Mutating a minibinder against Culicoides CSON001462

The starting design was a helical minibinder of 91 residues, modelled against the Culicoides protein CSON001462, or possibly one domain of it. The structures and outcomes below are all computed predictions, and binding was never measured.

Target sequence: MKFLITLSIIVAGVLAGPPPPEMVKIITDCLASSALTATPDEVKDILHMKVPIDSQPKKCFIKCFGEKTFVLDNAGKPNSTFLKSAQLPHCFDKTKMTDAVITECGAKTGATPCDVGFEVGKCLWEKAGNPMESSEEE

Starting binder sequence: SRFEEVARELEAAVERLLRAPERGEEIAEELAERLEREIVPGGLSPAERLAYLRRVMGGLEPRPEEEKARVFEFLDRVFEELARRAARRAA

The predicted pose of the binder on its target:
Amino acid sequence: MKFLITLSIIVAGVLAGPPPPEMVKIITDCLASSALTATPDEVKDILHMKVPIDSQPKKCFIKCFGEKTFVLDNAGKPNSTFLKSAQLPHCFDKTKMTDAVITECGAKTGATPCDVGFEVGKCLWEKAGNPMESSEEE
Amino acid sequence: SRFEEVARELEAAVERLLRAPERGEEIAEELAERLEREIVPGGLSPAERLAYLRRVMGGLEPRPEEEKARVFEFLDRVFEELARRAARRAA
């Protein structure tokens, strides 16, 4: 729910002209930096991993979004301080966000930094995501 | 603006924290009480907390990682305490 509401606000905020909410700014900046062309609905599907993540722009977008929302640190690894904090979004299940999960996901590798960031993010989502409340990526 | 007013309060408290890390819990509780009383009686939404985290943590870029982690934990405590106070007000 929070993620879906945020997405609706993002669309309206971008078109309405006042400074966008911080989430709108993050998404806009990450679309630009990853060179990903996507509608708001496509961004939602990418962040929920409901579509194949089969291109470097999609992977770079996921890495950027994770870094800007503190899910990933500046090295593209799990940000354990944030992930263990009360600020963890409810789209993650805090009871599943264990030290073991963080360690396992931090060991993911890939051919490029975007591949690494994507694999880490995917691992965190698969191990500790909460589909019932998953309207938000991390 | 309210965003800038709260951001200034958080940044000032971070300076106090870094000068006296042992007082972090006391400083966080004092700040949360004042923010709830004077500026944000309804508390902060998740989006607002993210915006303040980005603002304050962005300003700490050149500092050691230990200090940045300490500041993050402090902000997490402030936000939790503020949420607790806002919940009591709504009850």
């Amino acid at each position: 729910m929070k993620f879906l509401i945020t997405l609706s606000i993002i669309v309206a905020g971008v078109l309405a002209g006042p400074p966008p909410p911080e989430m709108v700014k993050i998404i806009t900046d990450c679309l630009a930096s990853s060179a990903l062309t996507a509608t708001p609905d496509e961004v939602k599907d990418i962040l929920h991993m409901k579509v194949p993540i089969d291109s470097q722009p999609k992977k770079c977008f996921i890495k950027c979004f994770g870094e800007k929302t503190f899910v990933l640190d500046n090295a593209g690894k799990p940000n354990s301080t944030f992930l263990k904090s009360a600020q963890l979004p409810h789209c993650f299940d805090k009871t599943k966000m264990t030290d073991a999960v963080i360690t396992e996901c931090g060991a993911k590798t890939g051919a490029t930094p975007c591949d690494v960031g994507f694999e880490v993010g995917k691992c965190l989502w698969e191990k500790a995501g909460n589909p019932m409340e998953s309207s938000e990526e991390e | 603006s309210r965003f800038e007013e709260v951001a200034r309060e958080l940044e000032a408290a971070v300076e106090r924290l870094l000068r006296a890390p042992e007082r972090g819990e006391e400083i966080a509780e004092e700040l949360a009480e004042r923010l709830e009383r004077e500026i944000v009686p309804g508390g902060l939404s998740p989006a607002e907390r993210l915006a303040y985290l980005r603002r304050v943590m962005g300003g700490l870029e050149p500092r050691p990682e230990e200090e940045k982690a300490r500041v993050f934990e402090f902000l997490d405590r402030v936000f939790e305490e503020l949420a607790r106070r806002a919940a009591r007000r709504a009850a």

The binder sat on the target through its third and fourth helices. From helix 3, Leu50, Leu53, Arg54 and Met57 gathered around Phe70 in a target loop. Arg54 also lay against target Glu22 and Ile26, forming a salt bridge with Glu22 and a hydrogen bond to the backbone of target Lys68. Binder Ala51 touched Glu22 as well.

From helix 4, Phe72 covered target Thr81, Phe82 and Ser85. Binder Asp76 rested on Ser85 and hydrogen-bonded to Gln87 and the Ala86 backbone in the same target loop, while binder Glu80 leaned on Ala86. Target Gln87 also met binder Leu53 and Phe79 and made a hydrogen bond with binder Arg49.

Design 1. With Ala51Val, the modelled interface deteriorated relative to the start. The alanine on helix 3 had rested against target Glu22, whereas the valine variant could not be placed reliably. A branched side chain may be too bulky here, and valine also suits a helix less well.

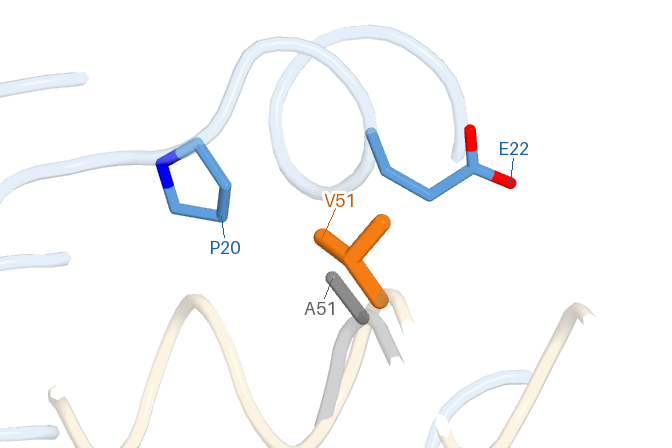
Ala51Val near target Pro20 and Glu22, with the old side chain in gray, the new one in orange and target residues in blue. Throughout, dashed lines are the polar contacts of just the one model drawn; only those that persist from model to model count as bonds in the text.

Design 2. Arg54Tyr and Glu80Arg together made the interface worse, and the starting design stayed. Arg54 had bridged to target Glu22 and touched Ile26, Lys68 and Phe70, while Glu80 had lain against target Ala86. The pair gave no dependable binding mode. Tyrosine cannot form the salt bridge, a plausible cost, but the two effects could not be separated.

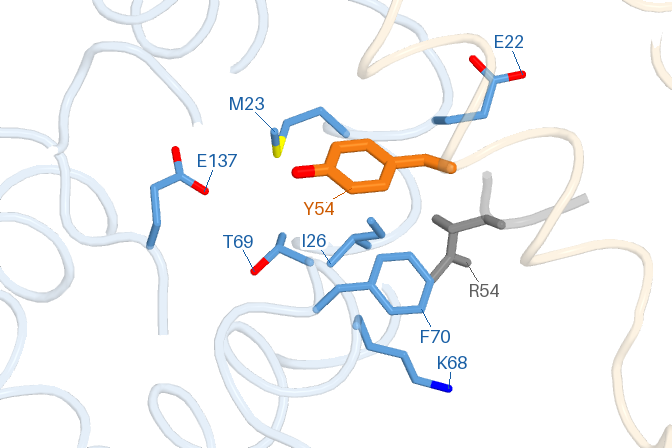
Arg54Tyr with target Glu22, Ile26, Lys68, Phe70 and neighbouring residues.

Design 3. The interface also deteriorated with Arg49Gln. The helix 3 arginine had hydrogen-bonded to target Gln87, and without it the binder's position became uncertain. Glutamine can donate hydrogen bonds too, but it is shorter and uncharged, and may not have reached.

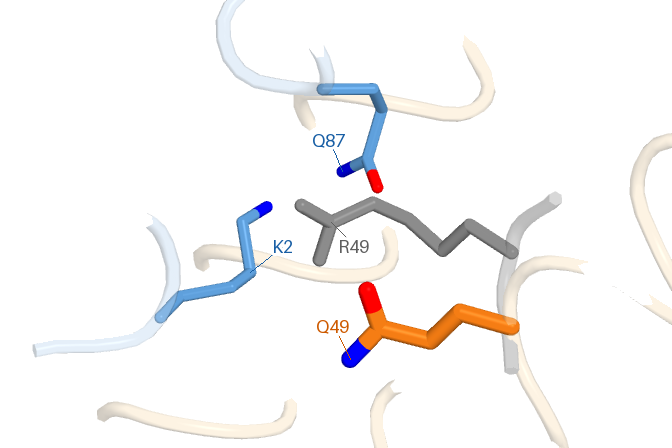
Arg49Gln with target Lys2 and Gln87.

Design 4. Glu73Gln improved the modelled interface and became the best design so far. This helix 4 position only grazed target Thr81, both before and after. The mutation removed a negative charge at the rim while keeping the side chain's size, though the contacts did not explain the gain.

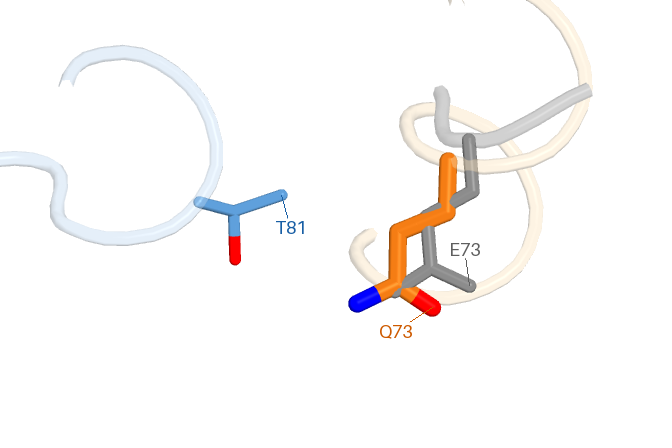
Glu73Gln beside target Thr81.

Design 5. Arg54Ile, made on design 4, caused a large deterioration. The arginine's contacts with target Glu22, Ile26, Lys68 and Phe70 gave way to an unreliable placement. Isoleucine might seem a match for Ile26 and Phe70, but nonpolar surface alone apparently could not replace a long side chain with a charged, hydrogen-bonding tip.

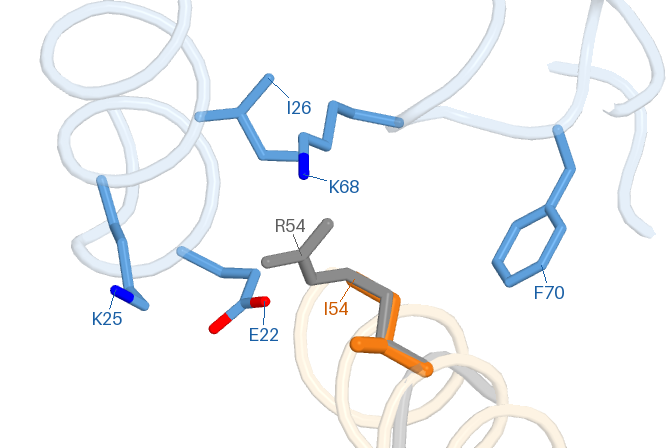
Arg54Ile laid onto the earlier design's pose, with target Glu22, Lys25, Ile26, Lys68 and Phe70.

Design 6. Arg54Asp left the interface much poorer than in design 4, with no trustworthy arrangement of the chains. Aspartate offers little of arginine's reach across target Ile26 and Phe70. It would also put a negative charge near target Glu22, probably replacing attraction with repulsion.

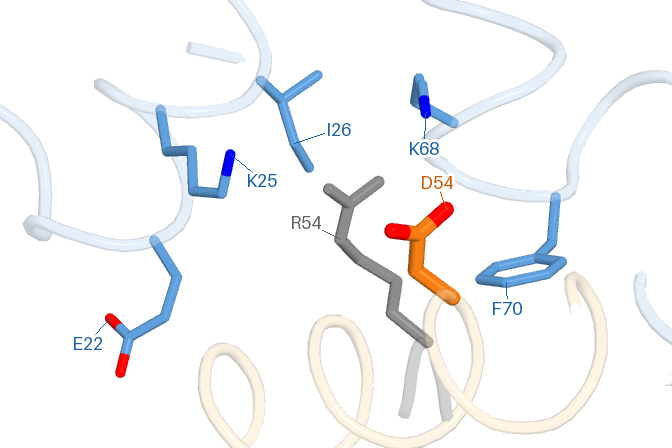
Arg54Asp with target Glu22, Lys25, Ile26, Lys68 and Phe70.

Design 7. After Phe79Tyr the interface deteriorated sharply, so design 4 remained the best design so far. The phenylalanine on helix 4 had lain against target Gln87, but the tyrosine variant had no well-defined position. Its only addition was a hydroxyl, which may have lacked room or a hydrogen-bond partner.

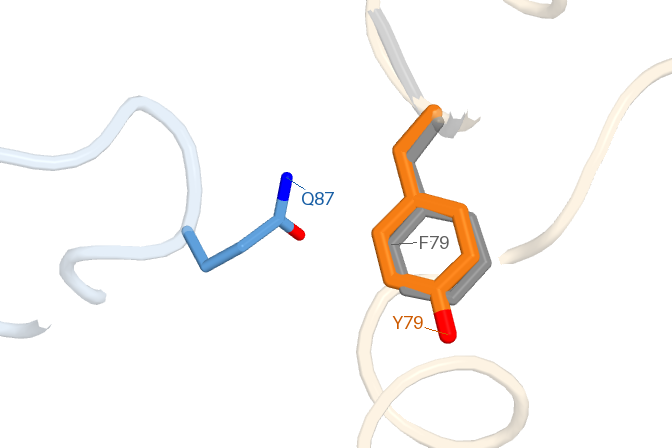
Phe79Tyr laid onto the earlier design's pose, beside target Gln87.

Design 8. Ala47Ser and Glu65Ala together improved the interface greatly, and both were carried forward with Gln73. On helix 3, Ala47 had touched target Pro20, whereas Ser47 hydrogen-bonded to the backbone of target Glu22. Position 65 on helix 4 had no lasting target contact in either form. Elsewhere, binder Leu50 gained contact with target Ile26, and binder Phe72 gained target Phe70 while leaving Ser85. Arg54 lost its hydrogen bond to the target Lys68 backbone. A small hydroxyl suits an exposed backbone, but the binder also seemed to have shifted, and neither mutation was tested alone.

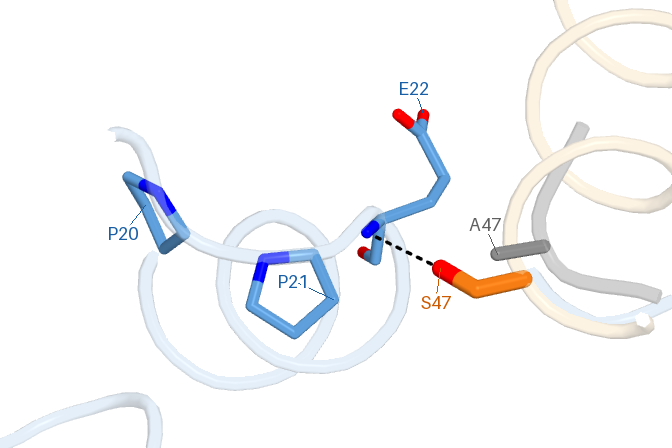
Ala47Ser with target Pro20, Pro21 and Glu22.

Design 9. Against design 8, Arg54Glu produced a severe deterioration. Arg54 had still spanned target Glu22, Ile26 and Phe70, and the variant could not be docked with confidence. Glutamate is longer than aspartate but carries the same charge, so it probably faced the same conflict with Glu22.

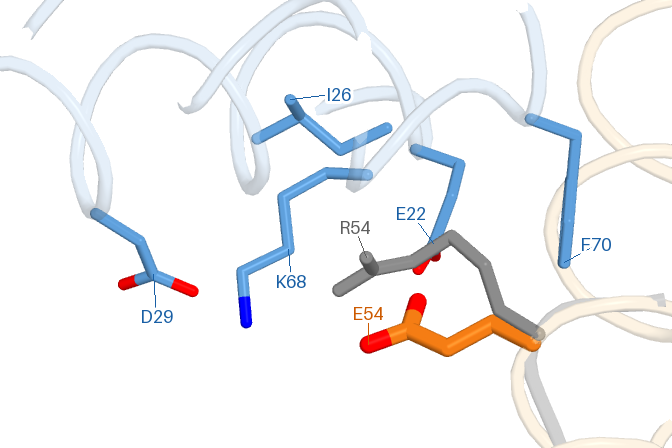
Arg54Glu laid onto the earlier design's pose, with target Glu22, Ile26, Asp29, Lys68 and Phe70.

Design 10. Arg49Met set the interface far back from design 8 and left the binder's placement unresolved. Methionine is long and flexible but cannot donate arginine's hydrogen bond to target Gln87. Taken with design 3, this suggested that the position needed both reach and a donor, or perhaps the positive charge itself.

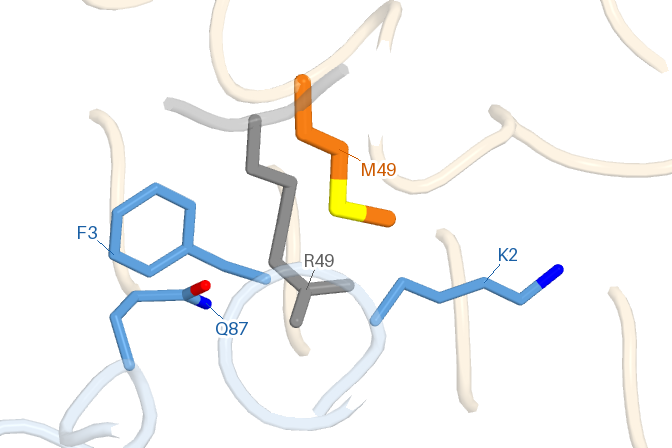
Arg49Met with target Lys2, Phe3 and Gln87.

Design 11. Combining Arg54Glu with the reversion Gln73Glu made the interface much worse than in design 8. There, Gln73 had rested against target Thr81 and Arg54 had paired with target Glu22. The double mutant found no reliable seat. Arg54Glu had been very damaging alone, so this said little about position 73.

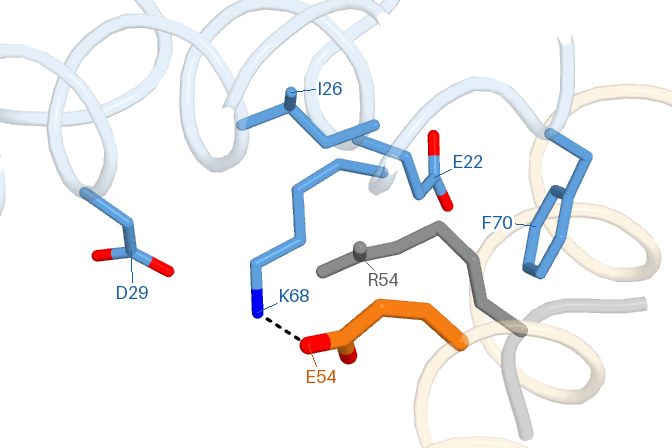
Arg54Glu, from the double mutant, with target Glu22, Ile26, Asp29, Lys68 and Phe70.

Design 12. A steep deterioration followed Leu50Thr, and design 8 stayed. The helix 3 leucine had nestled against target Glu22, Ile26 and Phe70, whereas the variant's position was uncertain. Threonine is shorter and partly polar, and probably covered this largely hydrophobic patch poorly.

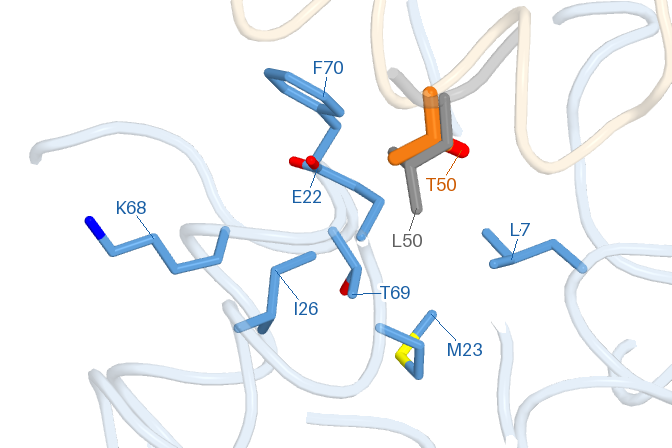
Leu50Thr with target Glu22, Ile26, Phe70 and surrounding residues.

Design 13. Phe72Leu improved the interface over design 8 and became the best design so far. The phenylalanine on helix 4 had touched target Phe70, Thr81 and Phe82, and leucine kept Thr81 and Phe82 but gave up Phe70. The smaller hydrophobic side chain may have fitted more comfortably, though the contacts alone did not account for the gain.

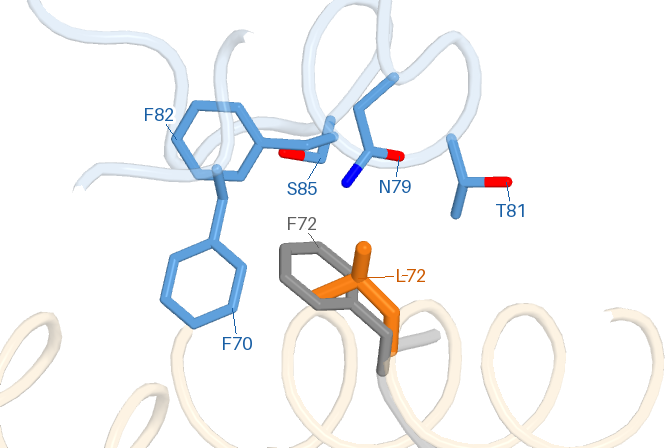
Phe72Leu with target Phe70, Asn79, Thr81, Phe82 and Ser85.

Design 14. Leu53Val, made on design 13, degraded the interface markedly. Leu53 on helix 3 had pressed against target Phe70, and with valine no convincing complex emerged. Valine is hydrophobic too, but shorter and branched near the backbone, so it may have fallen short of the ring.

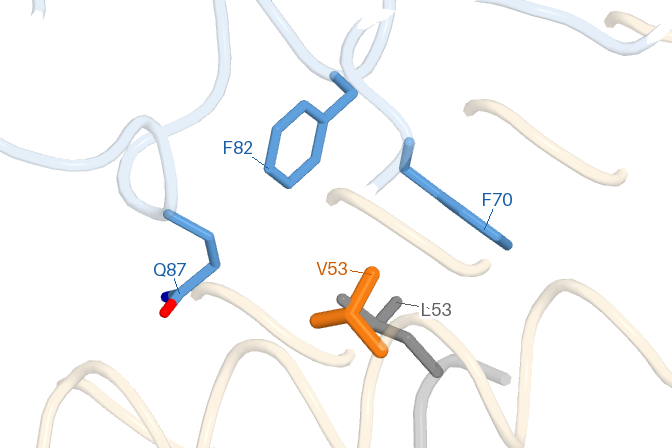
Leu53Val with target Phe70, Phe82 and Gln87.

Design 15. With Arg54Gly the interface deteriorated heavily from design 13. The arginine had touched target Ile26 and Phe70 and bridged to Glu22, while sitting near the like charge of target Lys68. The glycine variant could not be positioned reliably. Any relief from that repulsion was apparently outweighed by losing the side chain, and glycine may also have loosened the helix.

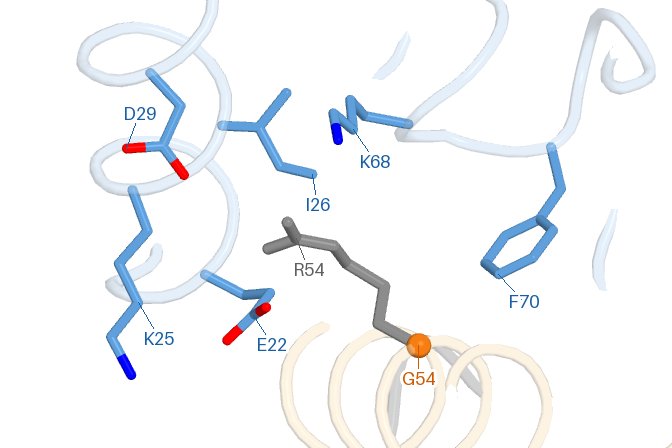
Arg54Gly laid onto the earlier design's pose, with target Glu22, Lys25, Ile26, Asp29, Lys68 and Phe70.

Design 16. Met57Phe gave a far poorer interface than design 13. The methionine on helix 3 had lain against target Phe70, and the variant's binding mode was unclear. Aromatic rings can pair well, but a rigid ring may not have fitted where a flexible chain had.

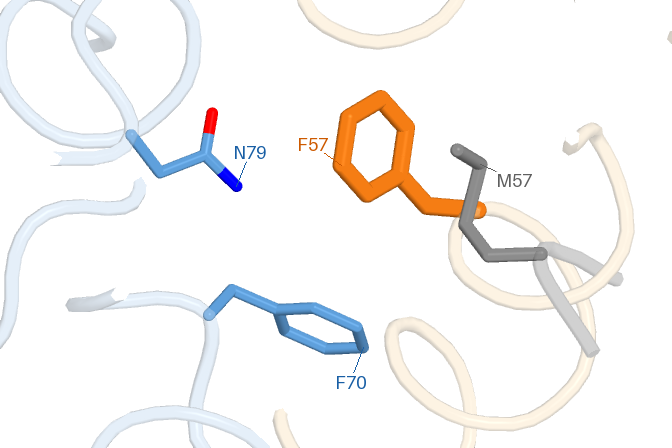
Met57Phe with target Phe70 and Asn79.

Design 13 was the best overall, carrying Ala47Ser, Glu65Ala, Phe72Leu and Glu73Gln. Its interface was confidently predicted and much improved over the start. In this model Ser47 rested against target Pro20, without the backbone hydrogen bond seen in design 8.

Final binder sequence: SRFEEVARELEAAVERLLRAPERGEEIAEELAERLEREIVPGGLSPSERLAYLRRVMGGLEPRPAEEKARVLQFLDRVFEELARRAARRAA

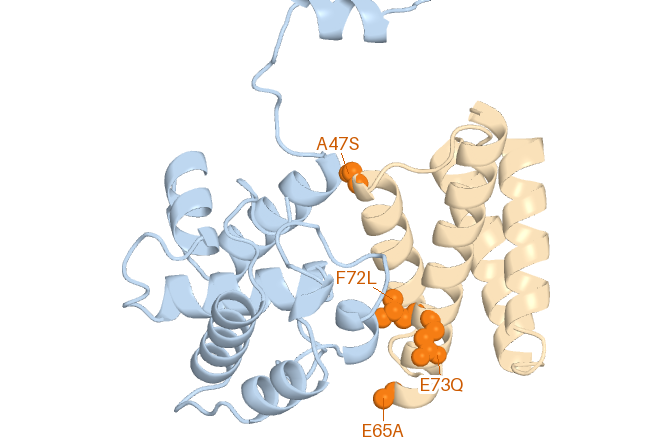
The whole final complex, with the target in pale blue, the binder in pale orange and side chains that differ from the start as orange spheres.

For this target, the predictions favor covering its Phe70 and Ile26 patch with aliphatic side chains: leucine at binder positions 50 and 53 and methionine at 57. They favor arginine at binder 54, reaching across that patch to pair with target Glu22, and a small alanine at 51. Target Gln87 is best served, among the variants tried, by binder Arg49 and Phe79. Binder Asp76 also hydrogen-bonded to that loop, but was never varied. Beside target Thr81 and Phe82, the predictions prefer leucine at binder 72 and neutral glutamine at 73, while Ser47 and Ala65 are supported only as a pair. The binder changes to avoid are removing or reversing the charge at 54, shortening 50 or 53, replacing Arg49 with a neutral residue, adding bulk at 51 or 57, and adding a hydroxyl at 79.